Engineer: A helical tryptophan marks our site on the PhBC6A51 family helix-turn-helix protein from Paenibacillus.

The target: MSRQRKVLEAQLTPQQQRAAQLFVLNEWGELLGAEGKKKTMQELADEIGIARSTLFEWKSQEHFAAYVNYLSERNLDAMRSEAYIQLMRLIRGGANGIPSVKALDLFFRRYGLLTDRTVVEDMRLEIS

The starting nanobody: QVQLVESGGGLVQAGGSLRLSCTASGRTDDIYVIAWFRQAPGKERDRVSAIYTDVDKTWYHDSVKGRFTISRDNAKNTVYLQMNSLKPEDTAVYYCAASLLLLGPGDSTYDYWGQGTQVTVSS

Predicted complex (target, then binder):
């Protein structure tokens, strides 16, 4: 287990750790409810076994927010290189292949926390 | 640091069933997710199903939802993929993979891989 993970988890109860993981998975579309829809905060709180107000209280706590960010940002960073490659292929008009714009769109929609600013900002850096 | 061994592949007629097993050994306490990927000849390797072991939640690709079931035994060392109502399009090499990252939809985010097991579905 990484040292950063150990430090972050040690500042939370097991229930808070579970809540953070379920929250991240829900925000990124890995916990799909009925009809493939993202769970509401009430539905998520019910699954965790806490009040909705408790979930919001935890989300405002510094140590909880830090763990949520840790869980989210590492996966975003891991996927960034692939997204850049696909965007660069689209920009260049690839001689033998056109990267799938639909796949890039699905990638960013799946990770709901990626913004249009992130894609545009990174693309500008690659072009510059 | 983590070794994954798949078993259970084989040849089966369309409509049949197979159960794949993935046994993990080594330092498994840092793993957030264990997933099954498959790769048909000439195609990219795609995620089929996943289980998030800390929270005991599952994920399925739409193409297998309702037909495949991922599960974990009580010892948490073996993950299963029960594949029912198999179709010729399910023919592929199936890989077990594990990640140190909570979110890992693409194969590049998975740290450990098994050797793969062939599944062939004849019509």
């Amino acid at each position: 287990m990484s040292r950063q993970r150990k430090v972050l988890e040690a500042q939370l109860t097991p229930q808070q750790q579970r809540a953070a993981q379920l929250f991240v998975l829900n925000e990124w579309g890995e916990l799909l409810g009925a009809e493939g829809k993202k769970k509401t905060m009430q539905e998520l709180a019910d699954e965790i076994g806490i009040a909705r107000s408790t979930l919001f209280e935890w989300k405002s706590q510094e140590h909880f927010a830090a763990y949520v960010n840790y869980l989210s940002e590492r996966n975003l960073d891991a996927m960034r290189s692939e997204a850049y490659i696909q965007l660069m292929r689209l920009i260049r008009g690839g001689a033998n292949g056109i990267p799938s714009v639909k796949a890039l769109d699905l990638f960013f929609r799946r990770y709901g926390l990626l913004t249009d600013r992130t894609v545009v900002e990174d693309m500008r850096l690659e072009i510059s | 640091q983590v070794q994954l061994v798949e078993s259970g592949g084989g040849l089966v007629q369309a409509g049949g069933s197979l159960r794949l097993s993935c046994t993990a050994s080594g330092r498994t306490d840092d793993i957030y997710v264990i997933a099954w990927f498959r790769q048909a000849p000439g195609k990219e390797r795609d995620r089929v199903s996943a289980i998030y072991t800390d929270v005991d939640k599952t994920w399925y690709h739409d193409s297998v939802k309702g037909r495949f079931t991922i599960s974990r035994d009580n010892a948490k060392n073996t993950v299963y993929l029960q594949m029912n109502s198999l179709k010729p399009e399910d023919t592929a090499v199936y890989y077990c993979a594990a990640s140190l990252l909570l979110l890992g939809p693409g194969d590049s985010t998975y740290d450990y891989w098994g050797q793969g097991t062939q599944v062939t579905v004849s019509s």

How do they meet?

Analyst: The binder's CDR3 loop lies against that tryptophan, target W28, and nearby V24, L25 and L71, while CDR1 and CDR2 reach target R5 and Q21. All structures and outcomes here are computed, not measured in a lab. Numbering is sequential along each chain; substituted residues are the binder's, and their contact partners the target's.

Engineer: Could K57→F/L102→F give the binder a tighter hold?

Analyst: No, a far looser predicted hold. In CDR2, K57 forms a salt bridge with E47; in CDR3, L102 nestles among Q21, V24, L25 and L71. The variant has no reliable pose, so lost charge pairing and crowding both remain possible causes.

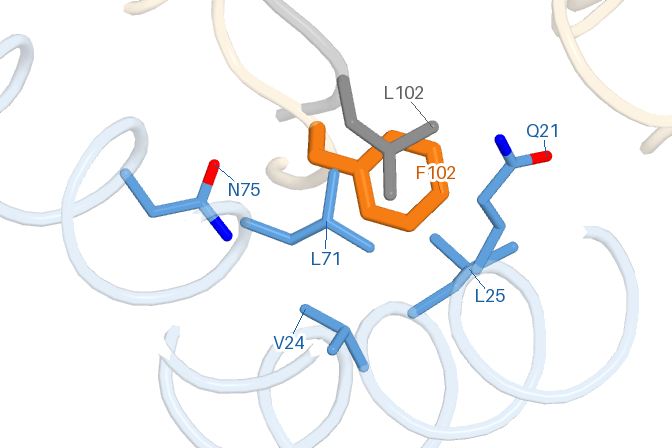
L102→F beside target Q21, V24, L25 and L71, with the old side chain gray, the new orange and target residues blue. Dashes in these pictures mark polar contacts in a single prediction; the description keeps to bonds found in a majority of the models.

Engineer: Is the effect of P105→Y on affinity positive, negative, or null?

Analyst: Positive, as predicted binding improves. This CDR3 proline touches Y111; tyrosine instead lies against G33 and A34, hydrogen-bonding to G33's backbone. Binder W59 also gains a bond to A34's backbone, so anchoring this stretch probably helps. This becomes the baseline, the design further steps build on.

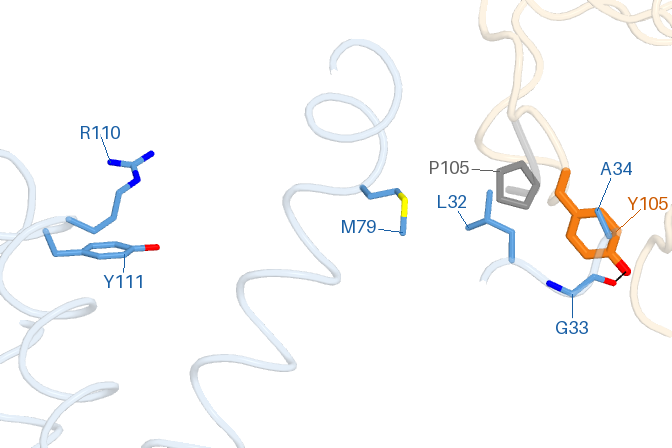
P105→Y with target G33, A34 and Y111.

Engineer: Would L102→Y be a step backward?

Analyst: Yes, predicted binding worsens sharply, and the binder cannot be placed confidently. Leucine's niche by V24, L25 and L71 seems to suit a branched hydrocarbon better than a bulky ring with a hydroxyl.

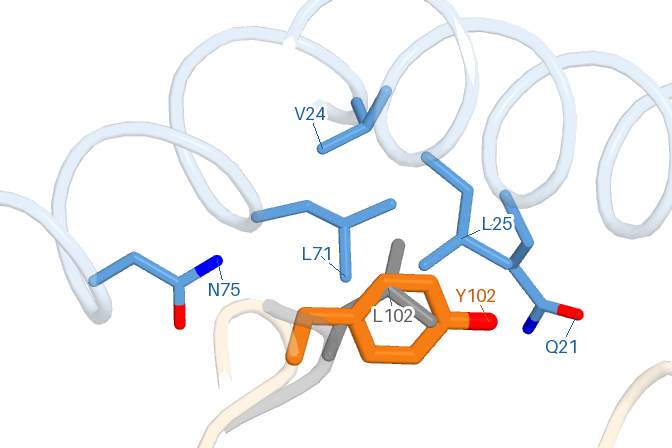
L102→Y with target V24, L25 and L71.

Engineer: Could Y32→R/Y52→L/D54→E tighten the hold?

Analyst: No, the modelled hold is much looser, with no dependable pose. In the baseline, CDR1's Y32 and CDR2's D54 both engage R5, while binder Y52 covers L25. An arginine beside R5 may be repelled, but this step cannot separate the causes.

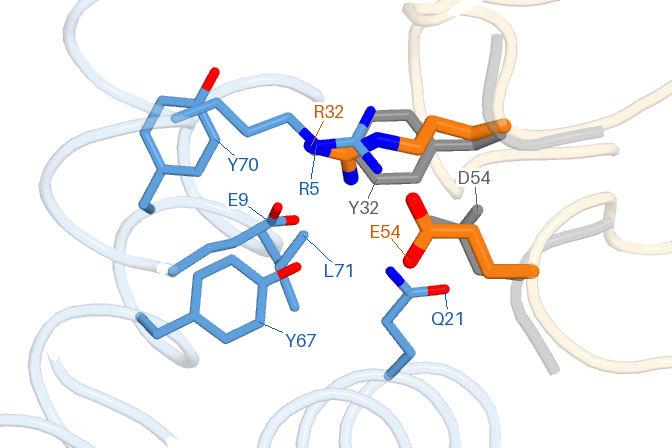
Y32→R/D54→E laid onto the earlier pose, near target R5, E9 and Q21.

Engineer: What is the effect of V55→I/T109→N?

Analyst: Null, by prediction, so neither is kept. Isoleucine in CDR2 touches R18, Q21 and L22 as valine does, though without the backbone bond to R18. Position 109, in CDR3, makes no lasting contact either way.

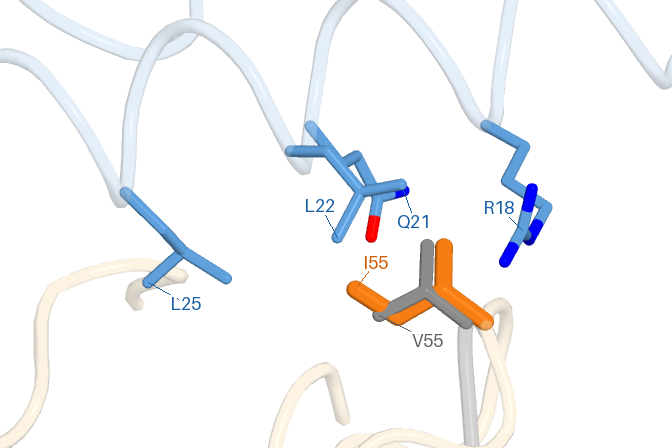
V55→I with target R18, Q21 and L22.

Engineer: Would Y32→E/L100→W/G104→L set the binder back?

Analyst: Yes, predicted binding worsens greatly. E32 gains salt bridges with R5 and R74 but gives up the ring's packing against R5, Q21 and L71. In CDR3, W100 adds contact with R74, and L104 only grazes the target. Charge pairing may be a poor replacement for that ring.

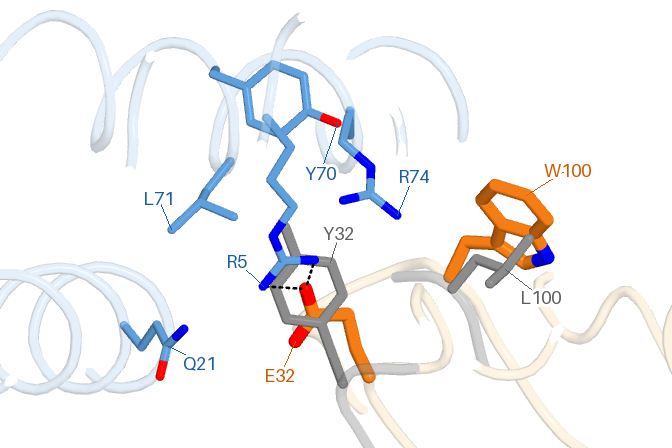
Y32→E/L100→W with target R5, L71 and R74.

Engineer: Could D30→S/Y32→K strengthen the grip?

Analyst: No, the computed grip is far weaker and the pose changes. Both CDR1 positions let go, D30 of M1, S2 and R5, and Y32 of R5, Q21 and L71. A more positive loop plausibly sits badly beside R5.

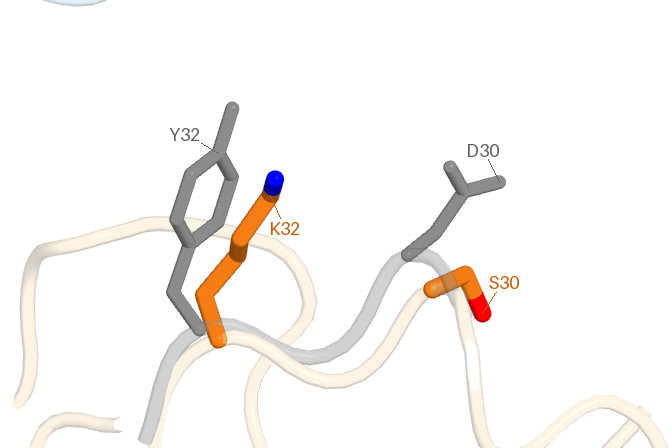
D30→S/Y32→K, with the old binder laid onto the new pose.

Engineer: Is Y32→F/L100→E positive, negative, or null?

Analyst: Positive for predicted affinity, and both join the baseline. F32 keeps the ring's packing without the hydrogen bond to R5, suggesting the hydroxyl is dispensable. E100 keeps a backbone bond to R74 and adds a salt bridge. Either could supply the gain.

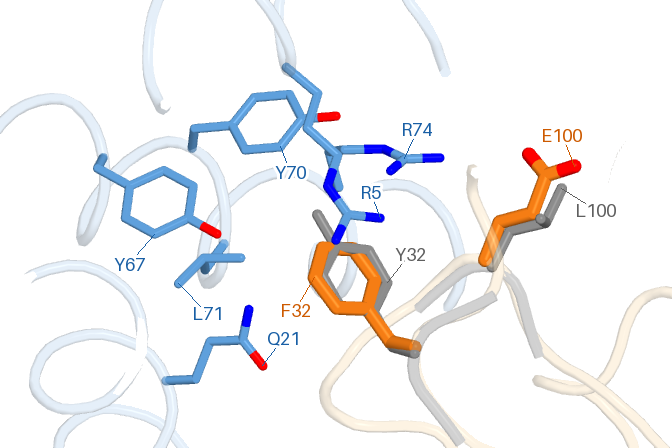
Y32→F/L100→E with target R5, L71 and R74.

Engineer: Would L101→F be a step backward?

Analyst: No, the prediction is more like standing still. This CDR3 residue stays against R74 and trades N75 for A78. The baseline keeps leucine.

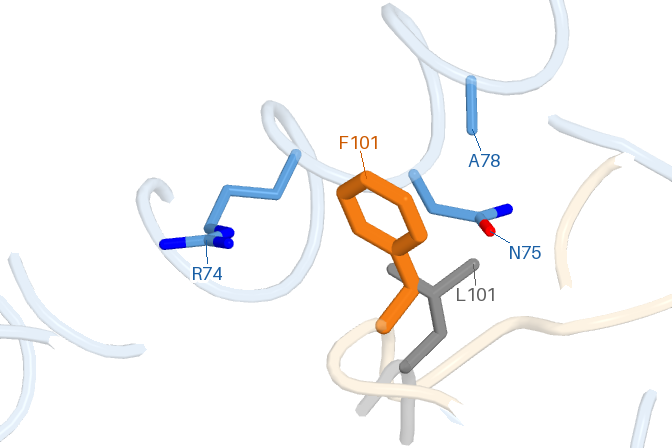
L101→F with target R74, N75 and A78.

Engineer: Could D54→N/L101→F/T109→S give a tighter hold?

Analyst: No, the expected hold stays similar, and the baseline stands. N54 loses the R5 salt bridge and Q21 hydrogen bond but escapes the like charge of E9. F101 touches M1 and R74, and S109 gains a backbone hydrogen bond with R74. These changes may cancel.

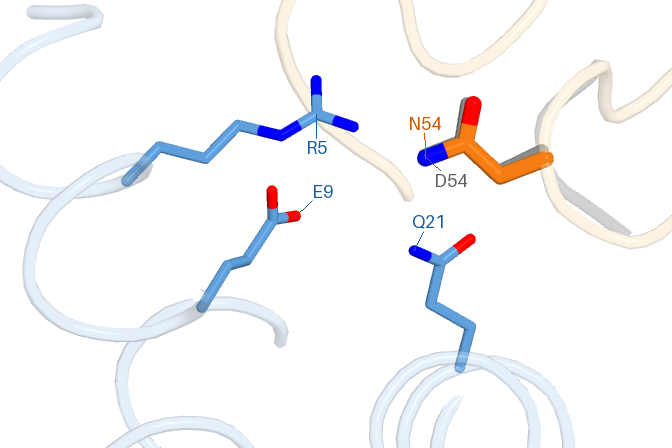
D54→N with target R5, E9 and Q21.

Engineer: How does F32→H/L102→M affect affinity?

Analyst: The predicted effect is strongly negative. Histidine hydrogen-bonds to R5 but leaves Q21 and L71, while methionine loses V24. Both seem to cover the hydrophobic surface less completely.

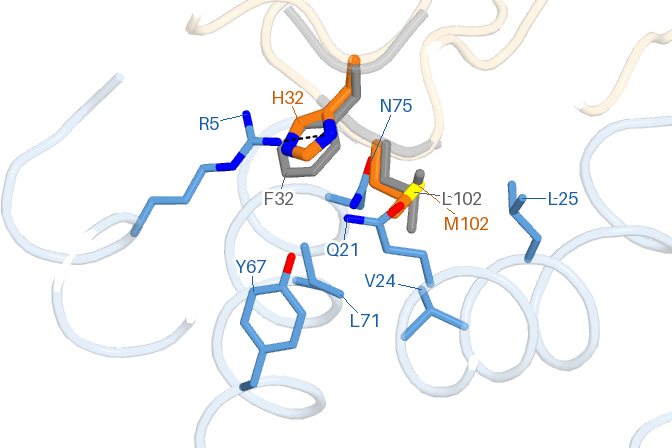
F32→H/L102→M with target R5, Q21, V24 and L71.

Engineer: Would L101→F/Y105→R/T109→S lose ground?

Analyst: No, it is a predicted step forward, and all three are kept. R105 swaps tyrosine's packing, now against L32 and A34, for hydrogen bonds to the backbone of G29 and E30. F101 rests on R74, and S109 makes a backbone bond there. Arginine suits exposed loop carbonyls and may be the main contributor, since the other two bring no gain alongside D54→N, but it is not tested alone.

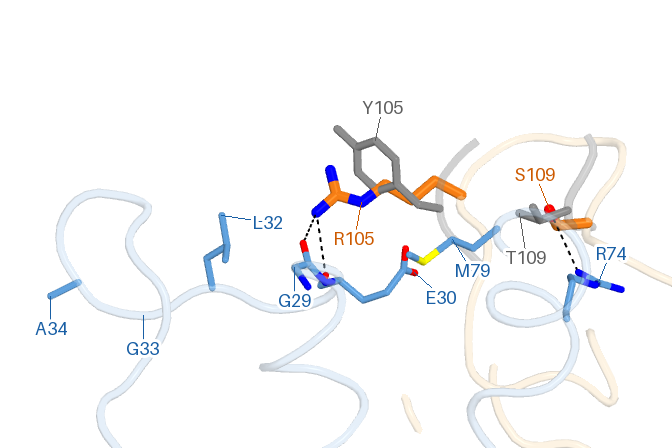
Y105→R/T109→S with target G29, E30 and R74.

Engineer: Could Y52→W/D54→S/G104→P tighten the hold?

Analyst: No, the modelled hold loosens and the pose shifts. W52 still covers L25, but S54 scarcely reaches R5 and Q21. Proline, rigid and lacking an amide hydrogen, loses glycine's backbone bond to E30. Either loss could matter.

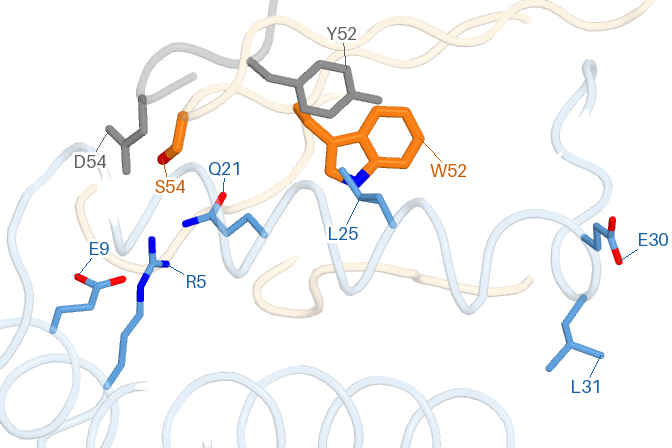
Y52→W/D54→S with target R5, Q21 and L25.

Engineer: Is T58→S/L103→K positive, negative, or null?

Analyst: Strongly negative in prediction, leaving no trustworthy pose. T58 in CDR2 merely brushes L31, whereas L103 in CDR3 lies against V24, L25 and W28. Putting a charge on that greasy patch is the likelier problem.

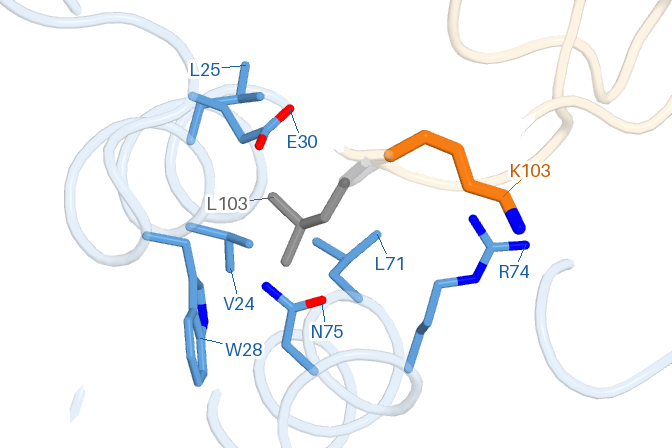
L103→K laid onto the earlier pose, near target V24, L25 and W28.

Engineer: Would F101→S be a setback?

Analyst: No, predicted binding stands about still, and phenylalanine stays. Serine touches R74 and N75, and binder E100 regains an R74 salt bridge absent from this baseline. Bulk at 101 appears optional.

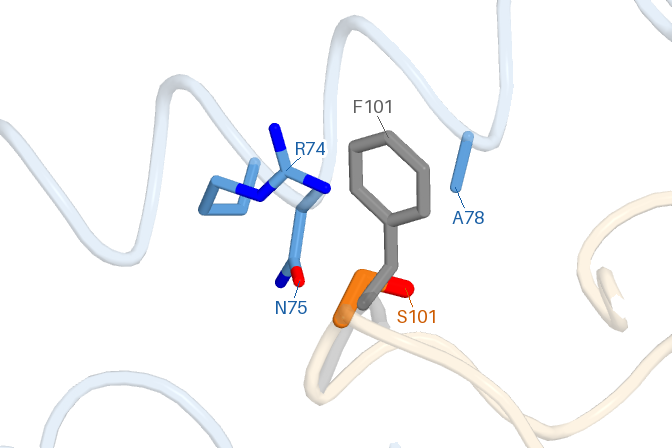
F101→S near target R74 and N75, with the old binder laid onto the new pose.

Engineer: Could F32→Q/V55→A improve the grip?

Analyst: No, the expected grip is far looser. Q32 retains only R5, losing Q21, Y70 and L71. A55 makes backbone bonds but no longer packs against R18, Q21 and L22. Lost nonpolar contact is a likely cause.

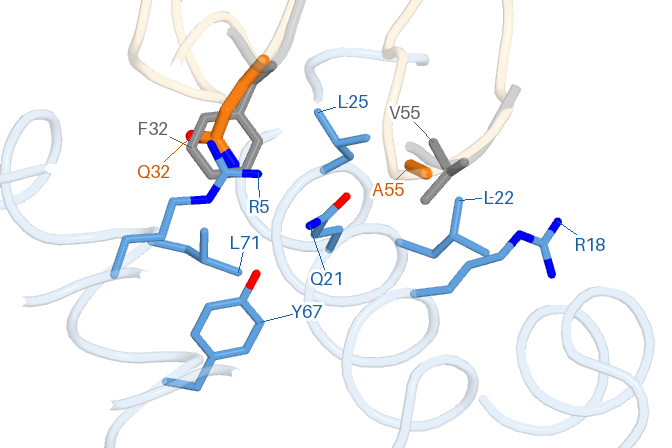
F32→Q/V55→A with target R5, Q21, L22 and L71.

Engineer: What is the effect of L102→N/L103→M/R105→A?

Analyst: Strongly negative for computed affinity, with a shifted pose. Polar N102 abandons leucine's niche for A78, and A105 loses the bonds to G29 and E30. M103 keeps most of leucine's contacts, so it seems the least likely cause.

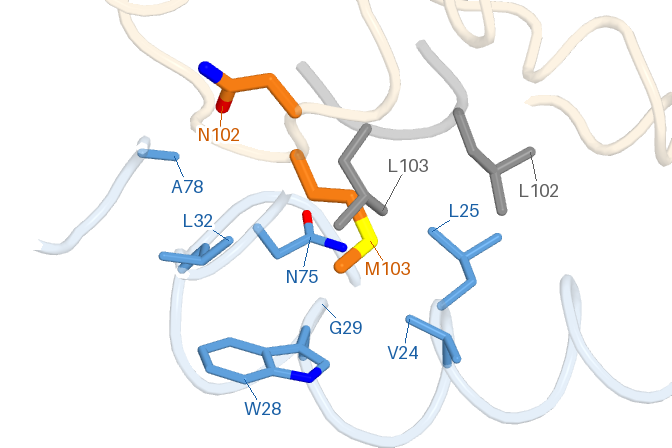
L102→N/L103→M with target V24, W28 and A78.

Engineer: Would F32→V/V55→F be a step backward?

Analyst: Yes, predicted binding falls steeply, with no convincing pose. Valine may underfill the ring's place by L71, while phenylalanine may crowd R18, Q21 and L22; there are no new contacts to confirm either.

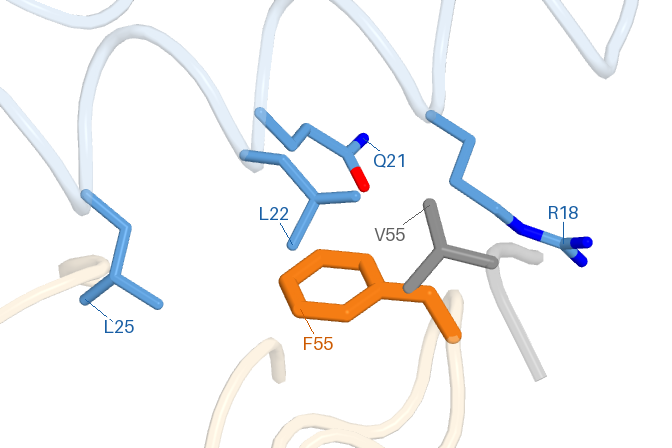
V55→F with target R18, Q21 and L22.

Engineer: Which design comes out best?

Analyst: The one carrying Y32→F/L100→E/L101→F/P105→R/T109→S. It has a confident modelled interface and is predicted to bind far better than the start.

Its sequence: QVQLVESGGGLVQAGGSLRLSCTASGRTDDIFVIAWFRQAPGKERDRVSAIYTDVDKTWYHDSVKGRFTISRDNAKNTVYLQMNSLKPEDTAVYYCAASEFLLGRGDSSYDYWGQGTQVTVSS

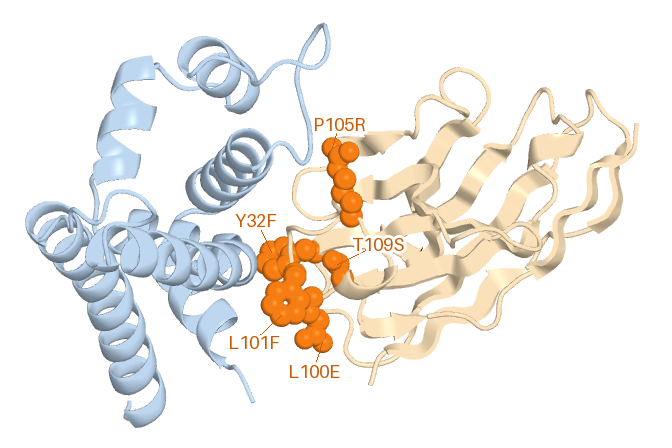
The final complex, with the target pale blue, the binder pale orange and the substituted side chains as orange spheres.

Engineer: What does this target want from a binder?

Analyst: The predictions favor a closely fitted hydrophobic center: leucines at binder 102 and 103 against target V24, L25 and W28, phenylalanine or tyrosine at 32 between target R5 and L71, and valine or isoleucine at 55. Around it, they favor hydrogen bonds from 105 to the target's loop backbone, with glycine retained at 104. The best design also pairs binder D54 and K57 with target R5 and E47, while 101 tolerates large or small side chains.

They argue against rings at 102, charge at 103, and small or strongly polar replacements at 32. Of these warnings, only tyrosine at 102 is tested alone; the rest are inferred from combined substitutions.